# Side-chain substitutions in a minibinder for a GreA/GreB domain protein

The target is a transcription elongation factor GreA/GreB C-terminal domain-containing protein from Rhodobacterales.

Target sequence: MTIVNLAQPPTGGDFRSIFARTAAETGFLLTANDRSGVERMLRHRGTKHAPNPALLNGLLRHKLRISQPAPEPVPPTLVVAGCHVTYMISGEGARSGTLVMSSVPVPGRLLVATLLGATLLGMRKMQKVPLLRDTGEIDTLVVLDVAPPPEFDAA

Starting binder: MSKLKKEIEEFLKEAFEIRKENGNYDYDEDPEEKVAYVISIFLEIEDDEGLELVKKIRKSLLKKLKER

Here is the predicted structure of the unmutated complex.
Amino acid sequence: MTIVNLAQPPTGGDFRSIFARTAAETGFLLTANDRSGVERMLRHRGTKHAPNPALLNGLLRHKLRISQPAPEPVPPTLVVAGCHVTYMISGEGARSGTLVMSSVPVPGRLLVATLLGATLLGMRKMQKVPLLRDTGEIDTLVVLDVAPPPEFDAA
Amino acid sequence: MSKLKKEIEEFLKEAFEIRKENGNYDYDEDPEEKVAYVISIFLEIEDDEGLELVKKIRKSLLKKLKER
């Protein structure tokens, strides 16, 4: 039997220890640029127009806490700001979009300042993670493909 | 202990009791992993920003757990 005994609820700090190990085993990687972008978004309240700003802020802070630095050169399978990502949410067909750190909505773009975009940032191809929705539902999100940012060729 | 941390602890306790009452249920979608992930996010919410949001989401998640 490897099931954790929860007959008595763990005390305060124990919750973070137990659930942080589970979340860290999922594994996310952030580039220095993306980490700075998320930190700036939180500092300048770039999430204020989200349906649930506190929830989105919590997700972004969580991502900062548990992510490891991305290796250099950046793996082509890593979801970074600017990339075109193809993903699937459980029960739906594949979808895609360009992930952007900007606060300005543009059709066809996925904003990091959304629960979906914040979850995608730092995932890798074929990684599955839970996706928390604004309704409180938890879906499964998987990255199917990542294309590098167009800025590599233009810059 | 902050009010937010108390609310999260009550949420975890309720989720555990619902799972225990329902017995073993289908692990094709691991509900413990999903709940643990959500609680990890809630622990990063600032106390004064998050308490009412956590109460709302707690109610929704516990309802979903009971339906399984």
């Amino acid at each position: 039997m490897t099931i954790v005994n929860l007959a008595q609820p763990p005390t305060g700090g124990d919750f973070r220890s137990i659930f942080a190990r589970t979340a860290a085993e999922t594994g996310f990687l952030l580039t220095a640029n993306d980490r700075s972008g998320v930190e700036r978004m939180l500092r300048h309240r770039g999430t204020k127009h989200a349906p649930n700003p506190a929830l989105l802020n919590g997700l972004l802070r969580h991502k900062l806490r548990i992510s490891q630095p991305a290796p250099e050169p950046v793996p082509p399978t890593l979801v970074v700001a600017g990339c075109h990502v193809t993903y699937m949410i459980s029960g739906e067909g594949a979808r895609s979009g360009t992930l952007v750190m900007s606060s300005v909505p543009v059709p066809g773009r996925l904003l990091v300042a959304t629960l979906l975009g914040a979850t995608l940032l730092g995932m890798r191809k074929m990684q599955k993670v839970p996706l928390l929705r604004d309704t409180g539902e938890i879906d499964t999100l998987v990255v199917l493909d990542v294309a590098p940012p167009p800025e590599f060729d233009a810059a | 202990m902050s009010k937010l941390k108390k609310e999260i602890e009550e949420f975890l306790k309720e989720a555990f009791e619902i799972r225990k009452e329902n017995g073993n249920y289908d692990y094709d979608e691991d509900p413990e992993e999903k709940v643990a992930y959500v609680i990890s996010i809630f622990l990063e919410i600032e106390d004064d920003e998050g308490l009412e949001l956590v109460k709302k989401i707690r109610k929704s998640l516990l309802k979903k757990l009971k339906e399984r």

All structures and binding effects described here are computed, and only experiments could confirm them.

## F16→L, E32→Y and E49→R

The first mutant combines F16→L, E32→Y and E49→R, and is predicted to boost binding. In binder helix 1, F16 rests against target L6 and A7, while in helix 3, E49 forms a salt bridge with target R61. Neither replacement keeps a regular contact, and position 32 in helix 2 has none before or after.

The binder repositions, bringing its I39 against target F15 and taking its A36 away from target T22. The new placement may outweigh the lost contacts, but no single substitution can be credited. This mutant becomes the parent, the best design so far and the basis for the next comparison.

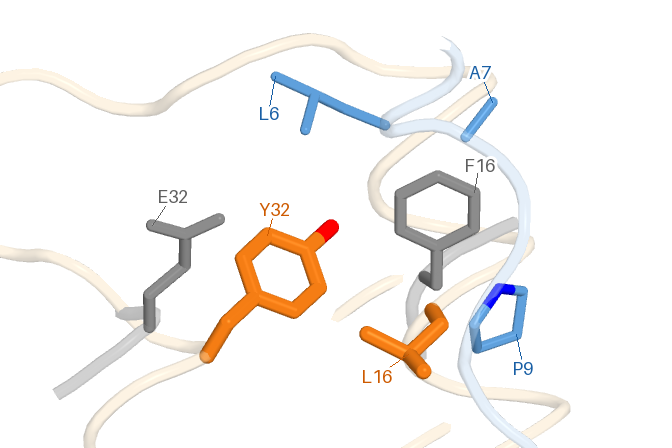
F16→L and E32→Y near target L6, A7 and P9, with old side chains gray, new ones orange and target residues blue. Throughout, dashed lines are the polar contacts of just the one model drawn; only those that persist from model to model count as bonds in the text.

## Y37→F

The calculation favors Y37→F, in binder helix 2. Both rings lie against target P130, and elsewhere binder I39 loses touch with target F15. The contacts do not explain the gain, though removing the hydroxyl may suit a nonpolar setting where it lacks a hydrogen-bond partner. F37 is carried forward.

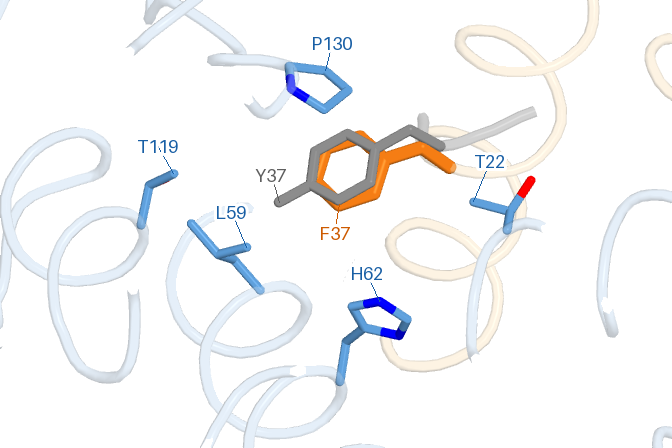
Y37→F with target residues including L59, H62 and P130.

## R19→L and Y32→E

With R19→L and Y32→E, predicted binding is much weaker, and the binder can no longer be placed reliably. In the parent, R19 of helix 1 leans on target I18, while Y32 has no regular partner. Shortening the arginine and restoring a negative charge at 32 could each contribute, so the parent keeps both residues.

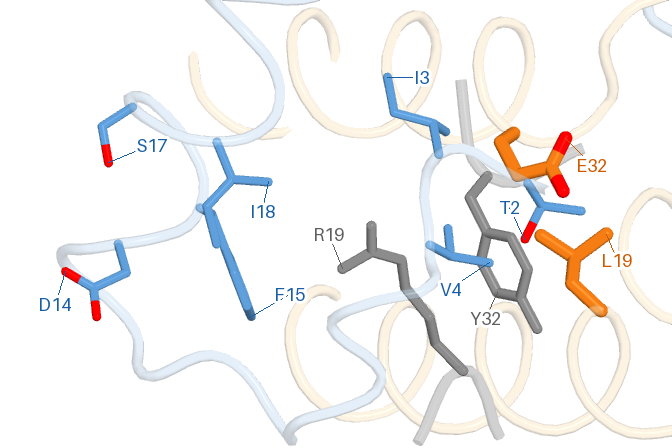
R19→L and Y32→E near target D14, F15 and I18.

## I57→Q

On its own, I57→Q is strongly disfavored by the calculation. I57 in binder helix 3 nestles against target L132 and G136, whereas the glutamine mutant has no dependable bound arrangement. A polar amide is probably a poor replacement for a branched hydrocarbon here, since it is costly to shield from water. I57 stays.

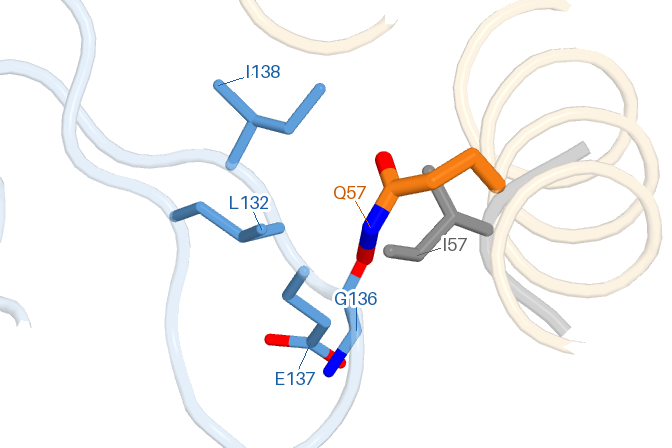
I57→Q beside target L132, G136, E137 and I138.

## Y25→F

Y25→F leaves predicted binding about the same. Neither ring at this binder loop position engages the target consistently, so the hydroxyl seems to matter little. A new contact between binder E33 and target R21 brings no clear advantage, and the parent is kept.

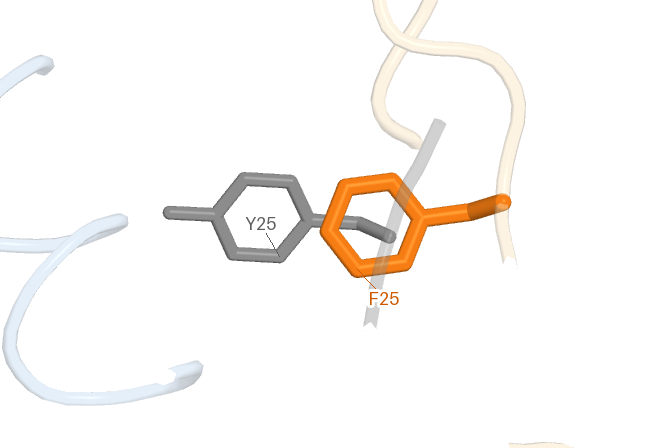
Y25→F, with the old binder overlaid on the new pose and no target residue close enough to draw.

## R49→L and I57→Q

The mutant carrying R49→L and I57→Q comes out far behind in the prediction. In binder helix 3, leucine removes a positive charge that lies near target R45, but only grazes target A54. Q57 hydrogen-bonds to the backbone of target G136, giving up the isoleucine's nonpolar fit against that residue and L132.

As the binder moves, its D28 gains a salt bridge to target K128, but its E46 loses one to target R61 and its L12 leaves target F15. Given the result for I57→Q alone, the new polar bonds probably cannot replace the lost packing. Neither substitution is kept.

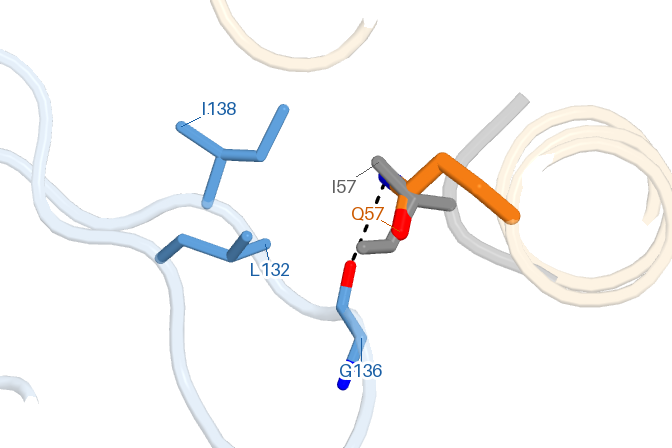
I57→Q with target L132, G136 and I138.

## E33→G and L61→R

Together, E33→G and L61→R are predicted to diminish binding sharply, leaving no trustworthy model of the complex. E33 in binder helix 2 sits near the like-charged target E25, and L61 in helix 3 rests on target I138. Glycine could relieve the repulsion but tends to destabilize helices, while arginine brings charge to a hydrophobic contact. Either could be responsible, and both are dropped.

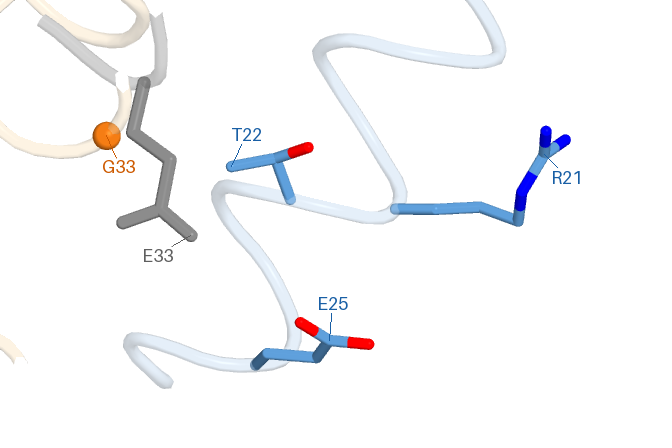
E33→G near target R21, T22 and E25.

## S40→D and G50→A

Predicted binding is stronger with S40→D and G50→A. In binder helix 2, D40 keeps the serine's contact with target H62 and adds a salt bridge to target R16. In helix 3, position 50 only brushes target A54 as either residue.

The new charge pair is a plausible source of the gain, but alanine may also steady the helix, and the two effects are not separated. Both substitutions enter the parent.

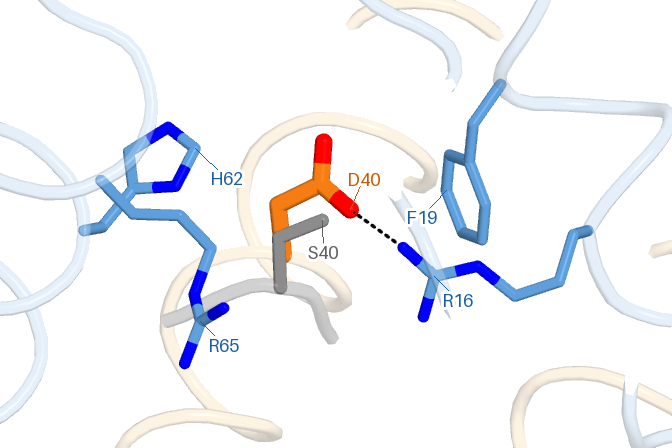
S40→D among target R16, F19, H62 and R65.

## E44→D

E44→D, in binder helix 2, comes out behind in the prediction. The glutamate lies along target G58, R61, H62 and R65 and forms a salt bridge with R65. Aspartate, one methylene shorter, preserves the bridge but loses the close packing against R65.

The binder settles differently: its D40 gains bonds to target H62 and R65, while its I41 leaves target G58. Since the charge is unchanged, reach appears to matter here, and E44 is retained.

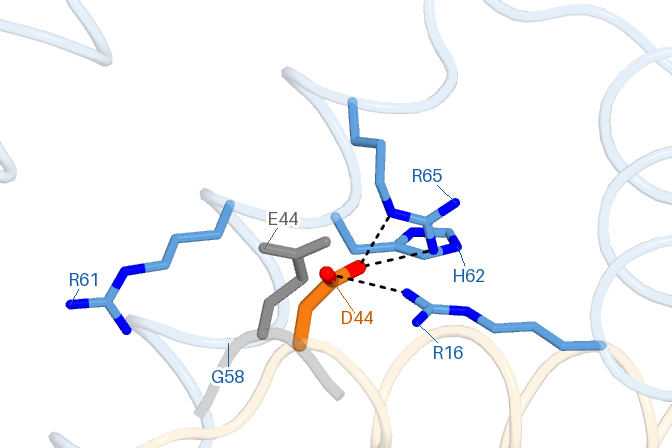
E44→D with target G58, R61, H62 and R65.

## I39→E, D40→H and I41→R

The calculation heavily disfavors I39→E, D40→H and I41→R in combination, and finds no convincing placement for the binder. Of these helix 2 residues in the parent, I39 has no regular partner, D40 pairs with target R16, and I41 fits against target G58, L59 and H62. The mutant removes the acid from that pair and turns both isoleucines into charged residues. Any of these could hurt, and none is kept.

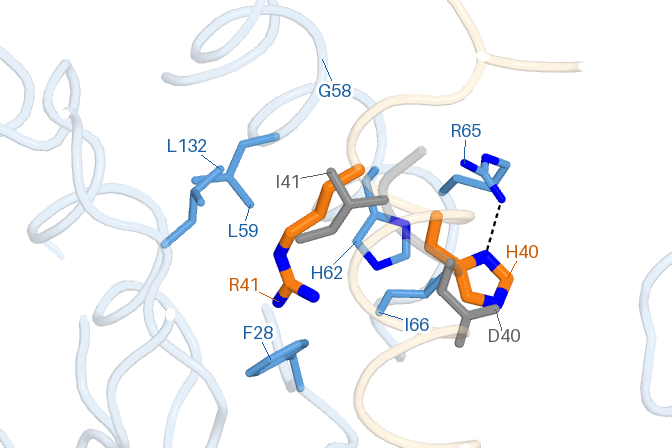
D40→H and I41→R near target F28, L59, H62 and R65.

## D40→N and I41→A

D40→N with I41→A makes predicted binding far weaker, and the bound arrangement becomes uncertain. Asparagine resembles aspartate in shape but cannot form the salt bridge to target R16. Alanine remains nonpolar but probably cannot fill the space beside target L59 and H62. Charge and bulk are lost together, so their shares are unknown. The parent is unchanged.

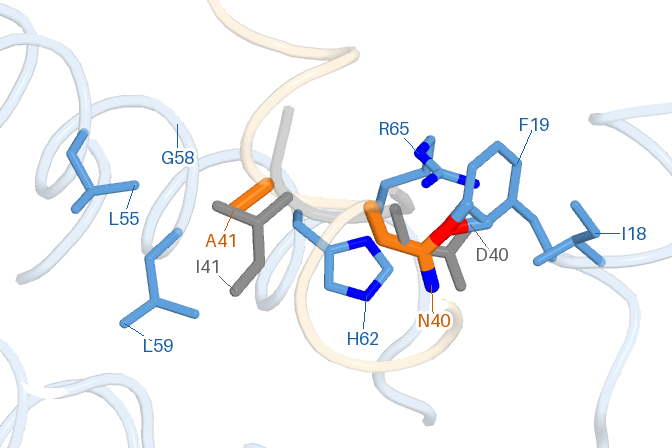
D40→N and I41→A with target G58, L59, H62 and R65.

## K34→D

The charge reversal K34→D, in binder helix 2, comes out ahead in the prediction. Lysine contacts target I138, whereas aspartate sits against target P130, with no salt bridge to explain the gain.

The binder adjusts so that its F37 also meets target F28 and V129, and its I41 reaches target L132. In exchange, binder V38 leaves target I138 and I41 leaves target G58. The benefit may therefore be indirect, arising from better seating of neighboring hydrophobic side chains. D34 joins the parent.

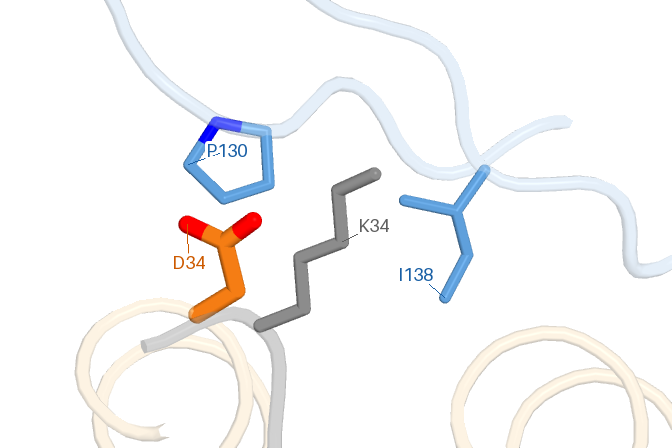
K34→D with target P130 and I138.

## L4→V, E44→D and I57→Q

A large drop in binding is predicted for L4→V, E44→D and I57→Q, with no reliable complex emerging. L4 in binder helix 1 has no regular target contact, but E44 pairs with target R65, and I57 now touches target L132, G136 and I138. The latter two substitutions were each disfavored alone, so this mutant says little about V4. It is discarded.

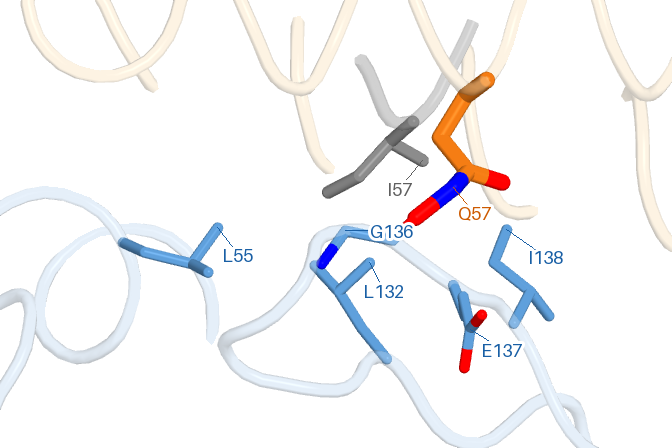
I57→Q near target L55, L132, G136 and I138.

## A36→M and K66→R

The calculation is essentially indifferent to A36→M with K66→R. In binder helix 2, A36 touches target F19, while the longer methionine meets target F15 instead. Position 66 in helix 3 has no lasting contact either way.

With the binder repositioned, its F42 gains target L55, but its L16 leaves target F15 and its F37 leaves target V129. These nonpolar trades may simply cancel, and the parent stays.

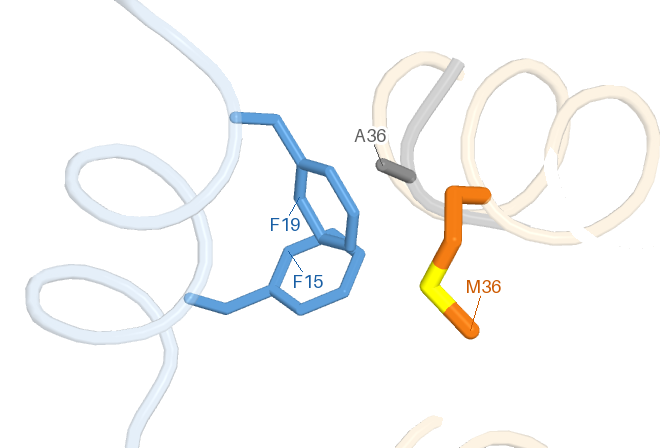
A36→M beside target F15 and F19.

## E7→I

Predicted binding is far weaker after E7→I, in binder helix 1. Neither residue makes a consistent target contact, although binder L16 loses its hold on target F15. The contacts do not account for so large an effect. Replacing a helix-friendly glutamate with a β-branched hydrophobic residue might disturb the binder's own structure. E7 is retained.

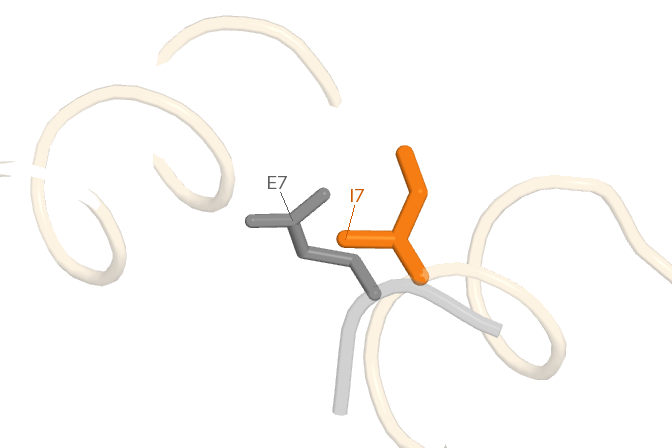
E7→I, with no target residue near enough to be drawn.

## I41→L and E44→D

Pairing I41→L with E44→D is strongly disfavored by the calculation. Binder L41 keeps target L59 and H62 but exchanges L132 for G58. D44 still forms a salt bridge with target R65, yet its packing shrinks to H62.

In the altered arrangement, binder R19 hydrogen-bonds to the backbone of target I18 and F19, while binder F37 loses target F28 and binder D34 loses target P130. The shorter acid is already suspect, and leucine's different branching may add to the cost. Neither is kept.

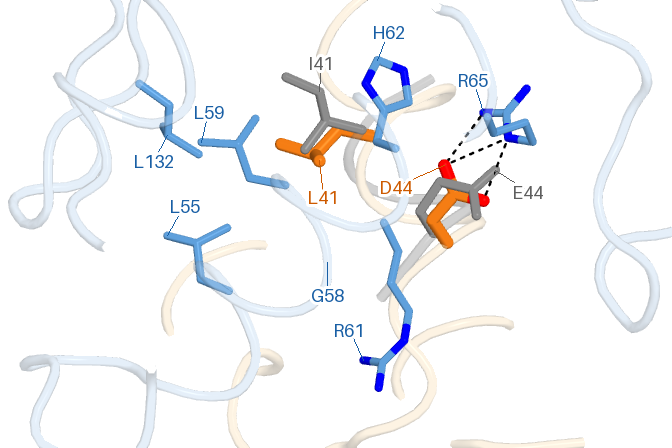
I41→L and E44→D with target L59, H62, R65 and L132.

## E46→H

E46→H makes little difference to predicted binding. At this binder loop position, histidine still lies against target R61 but gives up the glutamate's salt bridge. Meanwhile, binder F37 trades target V129 for H62. The bridge appears dispensable in this setting, but without a gain the parent keeps E46.

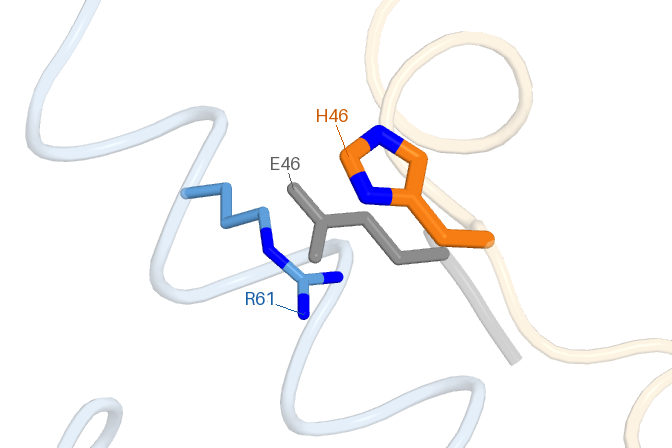
E46→H next to target R61.

## A36→M and I41→L

The combination of A36→M and I41→L falls far behind in the prediction, and its position on the target is unresolved. In the parent, A36 meets target F19, and I41 fits against target L59, H62 and L132. Because M36 was tolerated alongside R66, suspicion falls on L41, which has isoleucine's size but a different shape. The two could also interfere with each other, and both are dropped.

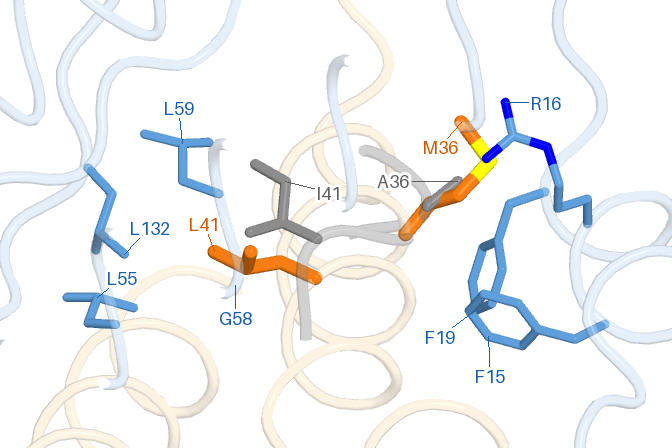
A36→M and I41→L with target F15, F19, L59 and L132.

## The resulting design

The best design is the mutant that introduced K34→D, which also carries F16→L, E32→Y, Y37→F, S40→D, E49→R and G50→A. Its predicted binding is much stronger than that of the starting binder, and its interface is modelled with confidence.

Final binder: MSKLKKEIEEFLKEALEIRKENGNYDYDEDPYEDVAFVIDIFLEIEDDRALELVKKIRKSLLKKLKER

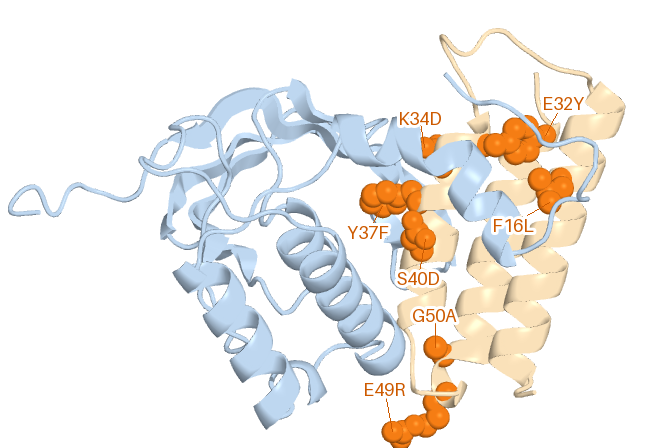
The whole final complex, with the target pale blue, the binder pale orange and side chains that differ from the start as orange spheres.

## What this target wants from a binder

The predictions favor well-fitted hydrophobic side chains at the center of the interface. Binder F37 meets target F28, V129 and P130, and I41 fits against target L59, H62 and L132. Binder I57 and L61 cover the target patch around L132, G136 and I138. Evidence is most direct for phenylalanine over tyrosine at 37 and isoleucine over glutamine at 57. Every mutant altering 41 or 61 fares much worse, though always with other substitutions present. Target F15 and F19 offer further nonpolar surface, met by binder residues including L12, L16, Y32, A36 and I39.

Alongside this packing, the calculation favors acids facing target arginines: binder D40 opposite R16, and the longer glutamate at 44 opposite R65. The salt bridge from binder E46 to target R61 seems optional. Aspartate is preferred to lysine at binder position 34, perhaps for how it lets its neighbors sit.

The predictions argue against making position 57 polar, shortening E44 or reshaping I41, even when new hydrogen bonds appear. They also disfavor isoleucine at binder position 7, so a residue without a target contact is not automatically free to change.